# Nanobody substitutions against an ASCH domain-containing protein

The target was an ASCH domain-containing protein from Candidatus Pacearchaeota.

Target sequence: MKIKSSKPIGKIVKGDKMKVNGKELVVDAHYVFEDYKTTKEMLIELYDPKAKEDAGDFQLRYFDDQVEDTIKFYELKVIVYEDVEIKSLEW

Starting nanobody, numbered sequentially along the chain: QLQLVESGGGLVQAGGSMRLSCAASGSISTYRMGWHRQAPGKQRELVAAIAKDNTYYDDSVKGRFTISRDNTKNTVYLQMNSLKVEDTAVYYCARMRFIRGEWEYYWGQGTQVTVSS

Predicted structure:
């Protein structure tokens, strides 16, 4: 997995852009999904501004103490978010 | 305004087959479309859905029901095989939108399916 970053992932906010596997996505929200005391599972909601209707909904999820080892990418297929392998990630 | 009209329901014996149709008033090629059903006294439940080239099926109908779409006719189909009495319900076609974490539904009028033993 290739990672390029211009700032800490925790500083990503609504309106920022992220590129995942060459696809340019826009951040819609970034929040704590679950707090486990020693770590937090974070969720970034993303959309593809070029997607046709009813498509282009994605999520990144990561644990904030182990970002590179735990980050996962999901696509909303029909009604379920499904895991998508990350080959490259840029923000 | 997108309008959805279901047809093809009726009475069928258990073990039989039936195909439901959902005619849309406009293009549905980019839409997430679904079939839901509601048995008397129960909540409406998702049966099958289609988006682009991907499909979803409730576990209770996997292997027996097939959702499909003909974009040239703006029509969604539900092929129902090996029907069981518990498949008896009103079947509704819907456009399904996911907006900011919430599902929105645009429903047809429904078509009754009755499976007799």

All structures and outcomes here were computed, and none was measured.

Round 1. With p.Tyr31Leu, p.Ala51Lys and p.Phe98His, predicted binding was about the same, and the starting design remained the reference. Binder Leu31 lay against target Glu53 as the tyrosine had, and binder His98 met target Leu76 and Tyr81. Binder Lys51 only grazed the surface, while binder Arg32 lost some contact with target Asp54, so gains and losses may have cancelled.

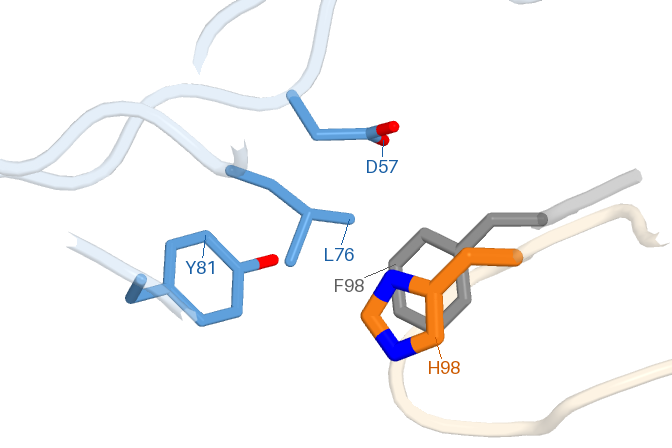
p.Phe98His beside target Asp57, Leu76 and Tyr81, with the old side chain gray, the new one orange and target residues blue. Throughout, dashed lines are the polar contacts of just the one model drawn; a bond that most other predictions lack is treated as absent in the text.

Round 2. The substitutions p.Arg32Lys, p.Thr55Met, p.Arg95Phe and p.Phe98Met made predicted binding far weaker. In the reference, binder Arg32 hydrogen-bonded to the backbone of target Asp54 and Val78, and binder Arg95 formed salt bridges with target Glu53 and Asp54. The variant could not be placed reliably, perhaps because this acidic loop had lost both partners.

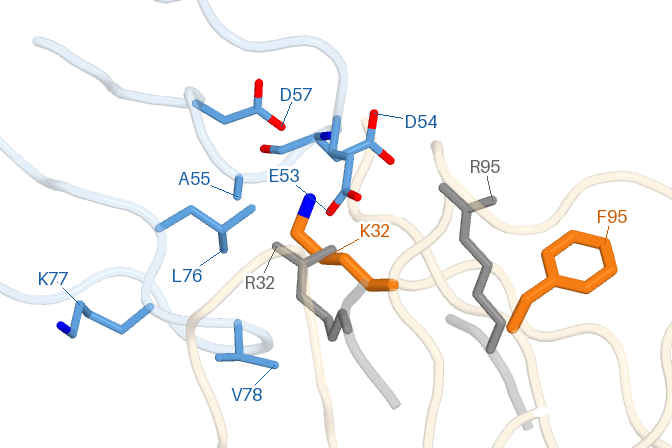
p.Arg32Lys and p.Arg95Phe near target Glu53, Asp54 and Val78.

Round 3. A variant carrying p.Arg32Ile, p.Ala51Ile, p.Asn54Met and p.Phe98Tyr was expected to be a weaker binder. It kept its Arg95 but still had no dependable pose. Isoleucine cannot supply the side-chain hydrogen bonds of binder Arg32, which may have contributed.

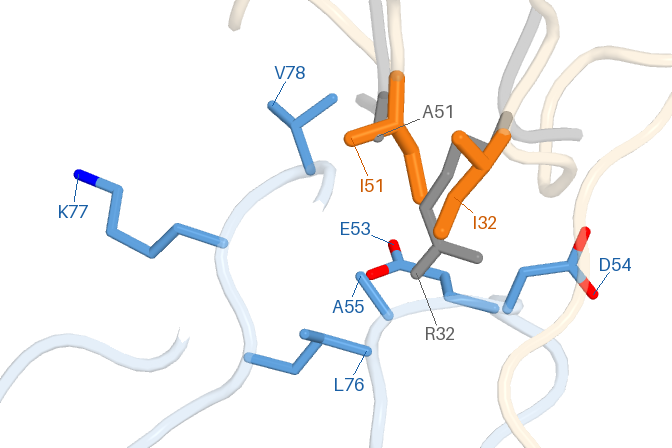
p.Arg32Ile and p.Ala51Ile near target Asp54 and Val78.

Round 4. Predicted binding was far weaker after p.Tyr31Leu, p.Arg32Gly, p.Asn54Ile and p.Phe98Trp. Glycine removed the CDR1 side chain that had reached target Asp54 and Val78, and may have loosened the binder's loop. The new contacts were uncertain.

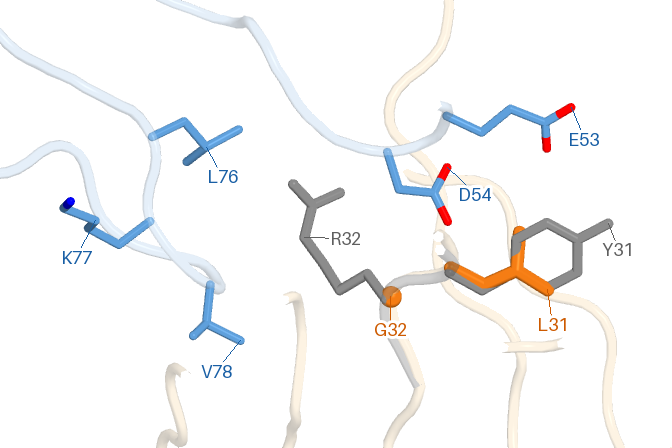
p.Arg32Gly and p.Tyr31Leu overlaid on the reference pose, with target Glu53, Asp54 and Val78.

Round 5. Pairing p.Thr30Ser with p.Arg32Pro gave far weaker predicted binding. Binder Thr30 had rested on target Lys52, and binder Arg32 had used its own backbone to bond to target Asp54. Proline restricts the backbone and lacks an amide hydrogen, a plausible reason why no clear pose emerged.

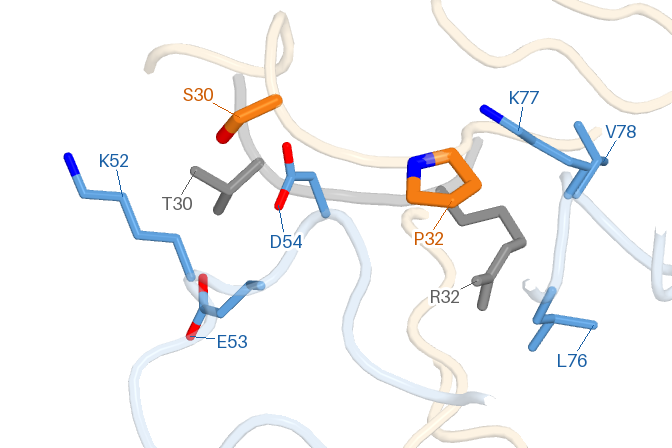
p.Arg32Pro and p.Thr30Ser near target Lys52, Glu53 and Asp54.

Round 6. Combining p.Arg32Lys, p.Arg95Thr, p.Phe98Arg and p.Arg100Tyr was expected to yield a far weaker binder. Its placement was unresolved. Lysine preserved the charge at binder position 32, but the arginines that had paired with target Glu53, Asp54 and Asp28 became neutral residues.

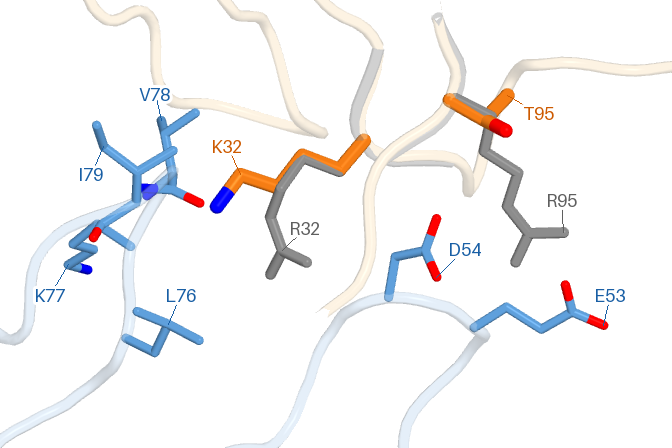
p.Arg32Lys and p.Arg95Thr overlaid on the reference pose, with target Glu53, Asp54 and Val78.

Round 7. With p.Arg32Lys, p.Arg95Trp and p.Arg100Trp, predicted binding was far weaker. No trustworthy complex emerged. Bulky, uncharged tryptophans were probably poor replacements for CDR3 arginines that had faced target carboxylates.

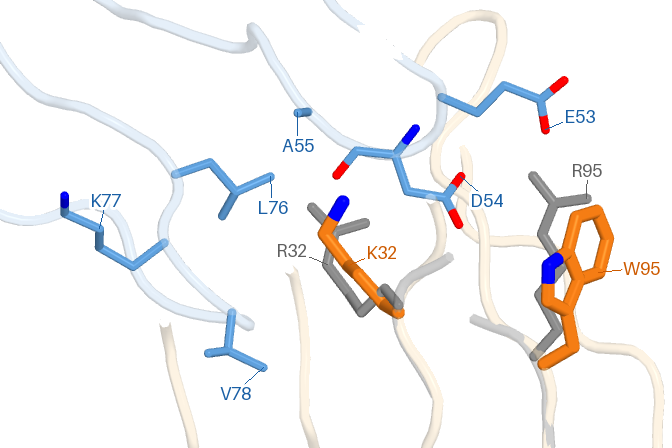
p.Arg32Lys and p.Arg95Trp overlaid on the reference pose, with target Glu53 and Asp54.

Round 8. The set p.Thr30Asp, p.Tyr31Phe, p.Tyr56Thr and p.Arg95Gln left predicted binding far weaker. The pose was uncertain even with binder Arg32 intact. Likely costs included the charge of binder Arg95 and the ring of binder Tyr56, which had covered target Val78 and Ile79.

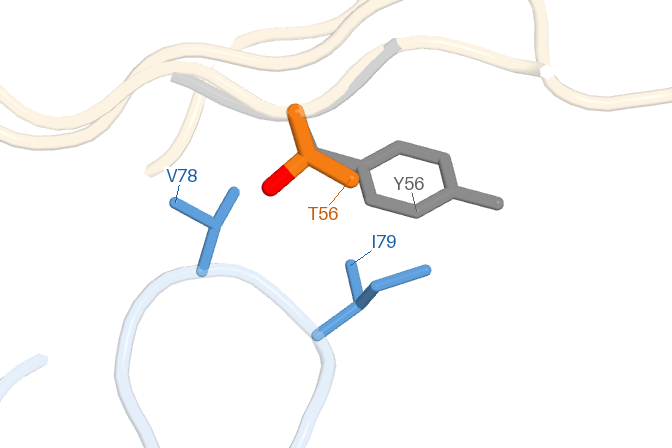
p.Tyr56Thr overlaid on the reference pose, with target Val78 and Ile79.

Round 9. After p.Tyr31Leu, p.Ala49Leu, p.Arg95His and p.Arg100Asn, the nanobody was expected to be a far weaker binder. Its contacts could not be assigned, but asparagine and a mostly neutral histidine were unlikely to replace the salt bridges to target Asp28, Glu53 and Asp54.

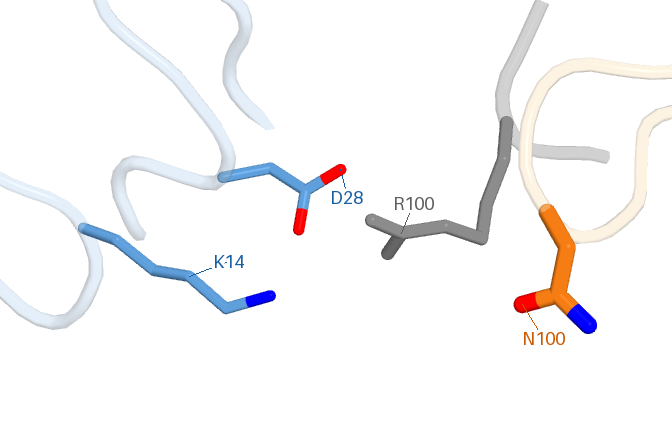
p.Arg100Asn overlaid on the reference pose, with target Lys14 and Asp28.

Round 10. Together, p.Tyr56Leu, p.Arg95Tyr, p.Met96Leu and p.Trp103Tyr made predicted binding far weaker, so the starting design was still the reference. Both binder aromatics against target Ile79 had changed, and no reliable pose was found. Every variant lacking binder Arg95 fared similarly, although none isolated that loss.

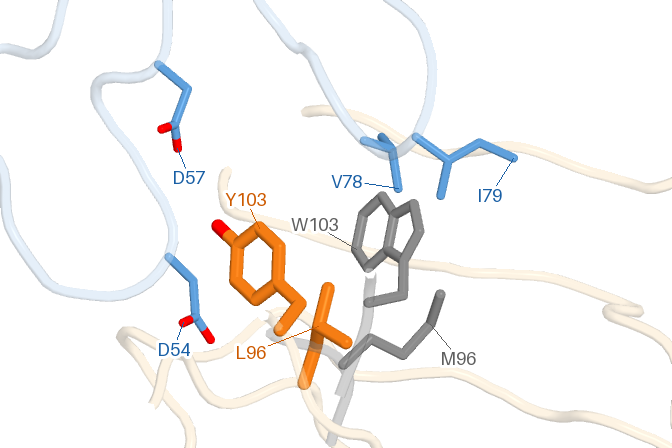
p.Trp103Tyr and p.Met96Leu overlaid on the reference pose, with target Asp54 and Ile79.

Round 11. With p.Tyr31Lys and p.Lys52Gly, predicted binding was stronger, and this variant became the reference. Binder Lys31 kept the packing against target Glu53 and added a salt bridge, while binder Thr30 gained a hydrogen bond to the same glutamate. These may have outweighed the lost bridge between binder Arg100 and target Asp28. Binder position 52 had no lasting contact before or after, so its contribution was unclear.

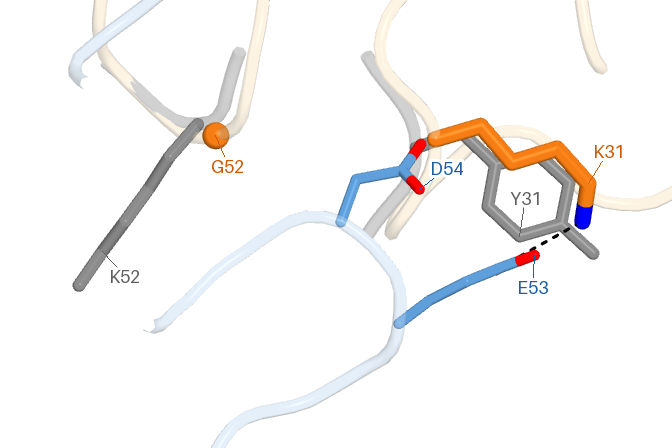
p.Tyr31Lys and p.Lys52Gly with target Glu53 and Asp54.

Round 12. A variant adding p.Ile50Val, p.Asn54Gly, p.Tyr56Asp and p.Phe98Ile was expected to be a stronger binder and became the reference. Binder Asp56 still lay against target Val78 and Ile79, while binder Ile98 largely withdrew from target Leu76 and Tyr81. Binder Arg32 now reached target Leu76, and binder Arg100 met target Ala29 and Tyr31. These shifts may have helped, as the substituted residues' own contacts did not explain the gain.

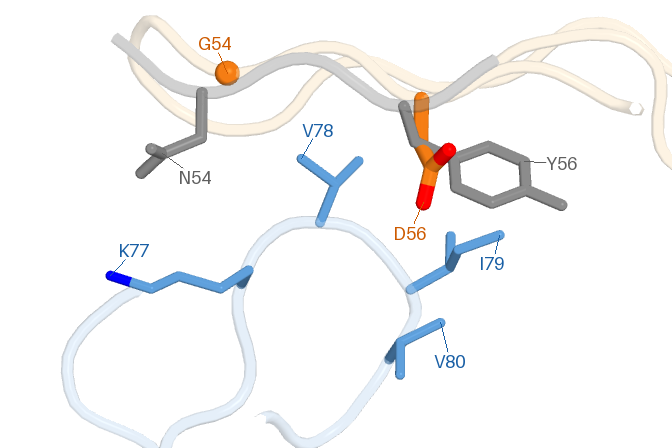
p.Tyr56Asp and p.Asn54Gly near target Lys77, Val78 and Ile79.

Round 13. The substitutions p.Val50Ile, p.Ala51Leu and p.Asp56Tyr, two of them reversions, made predicted binding stronger and were carried forward. Binder Leu51 packed against target Asp54, whereas the alanine had met target Val78. Tyrosine probably suited the nonpolar target Val78 and Ile79 better than aspartate. Binder Arg32 regained its bond to the backbone of target Asp54, and binder Arg100 its bridge to target Asp28, though close to the like-charged target Lys14.

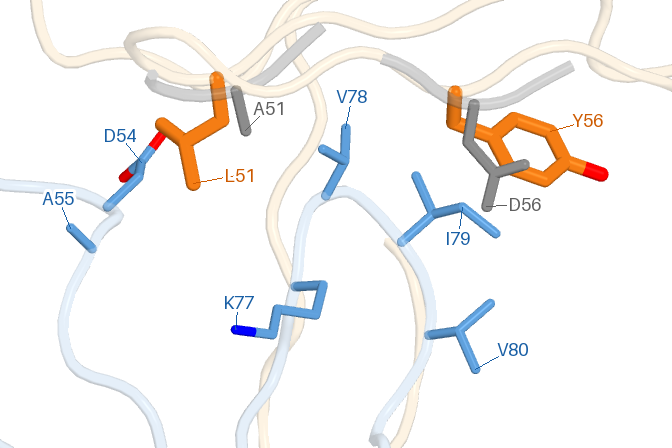
p.Asp56Tyr and p.Ala51Leu near target Asp54, Val78 and Ile79.

Round 14. After p.Thr30Glu and p.Lys31Asn, predicted binding was weaker than for the new reference. Binder Glu30 gained a salt bridge to target Lys52, but binder Asn31 only brushed target Glu53, and binder Arg100 lost its bridges to target Asp28 and Glu45. The new ion pair apparently did not repay those losses.

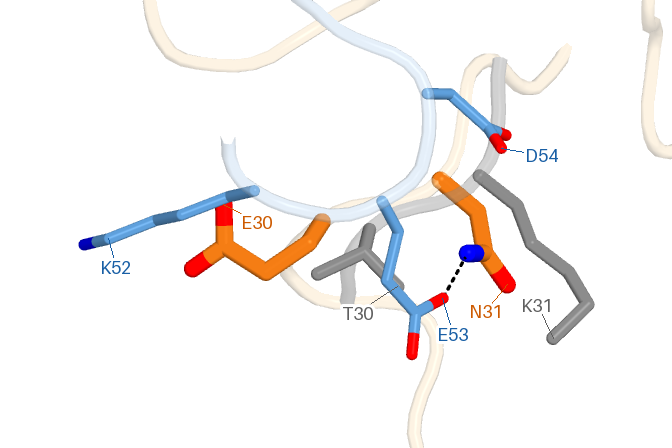
p.Thr30Glu and p.Lys31Asn near target Lys52, Glu53 and Asp54.

Round 15. Introducing p.Lys31Leu, p.Gly54Asn and p.Ile98Tyr was expected to give a weaker binder. Binder Tyr98 settled against target Leu76 and Tyr81, yet binder Leu31 could offer target Glu53 only packing, and binder Arg100 lost its salt bridges. Charge pairing seemed to matter more than the added aromatic contact.

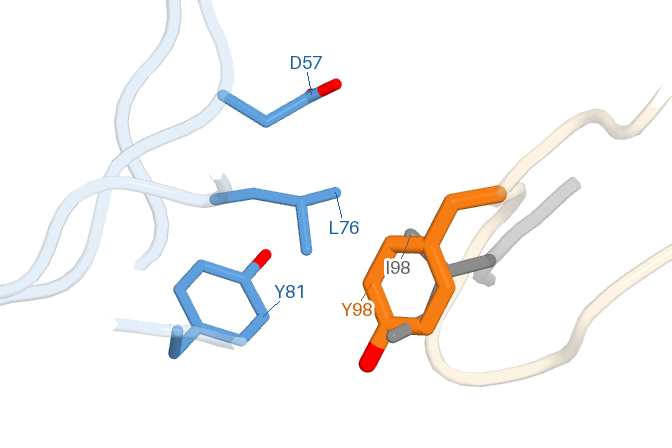
p.Ile98Tyr near target Asp57, Leu76 and Tyr81.

Round 16. With p.Thr30Asn, p.Lys31Leu, p.Leu51Tyr and p.Glu104Tyr, predicted binding was far weaker. Binder Tyr51 added a hydrogen bond to the backbone of target Ala55 but may have disturbed binder Arg32, which lost part of its hold on target Asp54. Binder Asn30 left target Lys52, binder Leu31 lacked the bridge to target Glu53, and binder position 104 made no consistent contact.

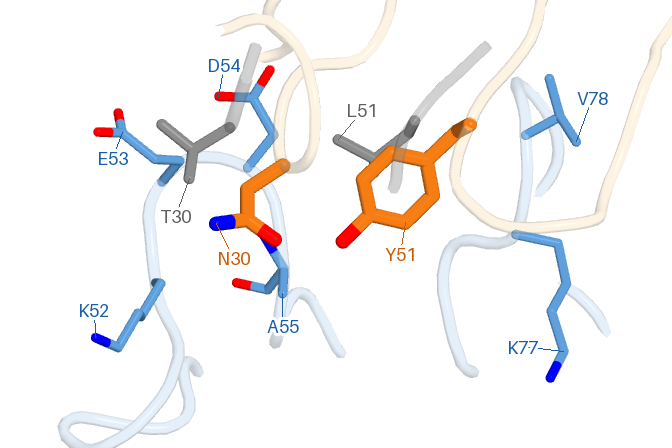
p.Leu51Tyr and p.Thr30Asn near target Glu53, Asp54 and Ala55.

Round 17. The pair p.Lys31Leu and p.Leu51Lys produced far weaker predicted binding. Binder position 31 lost its bridge to target Glu53, and binder Lys51 lay against target Asp54 and Ala55 without forming one. Binder Thr30 also lost its backbone bond to target Asp54, and binder Arg100 its bridge to target Glu45. The location of the positive charge therefore appeared to matter.

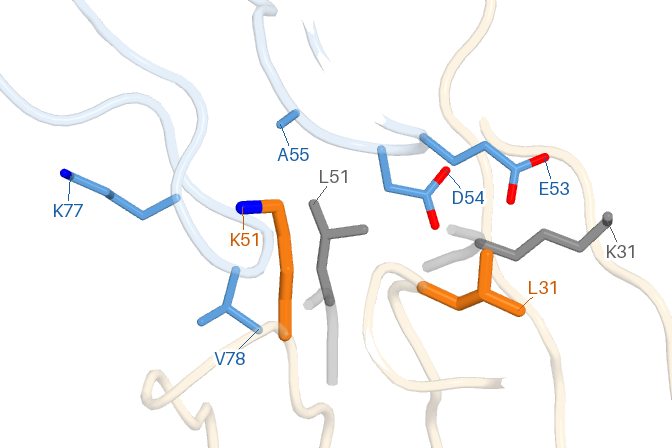
p.Leu51Lys and p.Lys31Leu near target Glu53, Asp54 and Ala55.

Round 18. Carrying p.Lys31Gly and p.Thr55Val, the nanobody was expected to be a weaker binder, and the reference stood. Binder Gly31 gave up both packing and charge pairing with target Glu53. This was the likelier cause, since binder position 55 only skimmed target Val78 with either side chain.

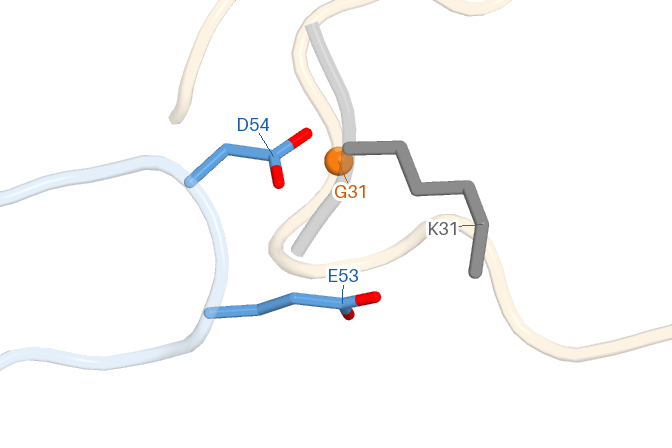
p.Lys31Gly near target Glu53 and Asp54.

The best design came from round 13 and was expected to be a far stronger binder than the start. Its net substitutions were p.Tyr31Lys, p.Ala51Leu, p.Lys52Gly, p.Asn54Gly and p.Phe98Ile.

Final sequence: QLQLVESGGGLVQAGGSMRLSCAASGSISTKRMGWHRQAPGKQRELVAAILGDGTYYDDSVKGRFTISRDNTKNTVYLQMNSLKVEDTAVYYCARMRIIRGEWEYYWGQGTQVTVSS

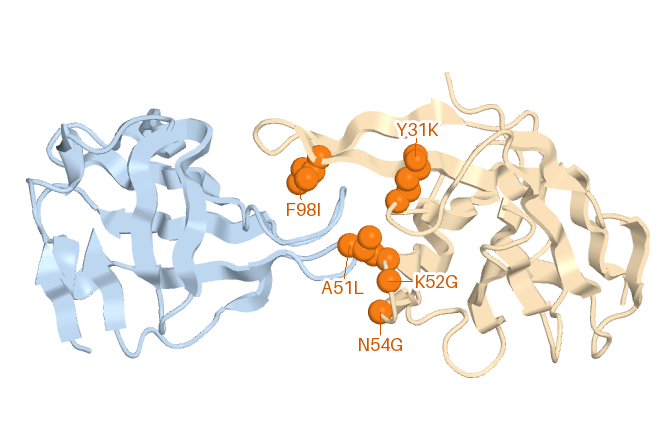
The final complex, with the target pale blue, the binder pale orange and side chains that differ from the start as orange spheres.

The predictions favored positive side chains around target Glu53 and Asp54: lysine at binder position 31 and arginine at 32 and 95, supported by hydrogen bonds from binder Thr30 and packing from binder Leu51. Binder Arg100 served a second acidic patch at target Asp28 and Glu45. The nonpolar target loop at Val78 and Ile79 suited aromatic or aliphatic partners, supplied by binder Tyr56, Trp103 and Leu46.

They disfavored variants that replaced binder Arg32 (even with lysine) or Arg95, or that gave up binder Lys31 for a neutral residue. An aromatic ring at binder position 98 appeared dispensable. Because every round combined substitutions, these preferences for individual positions remained inferences.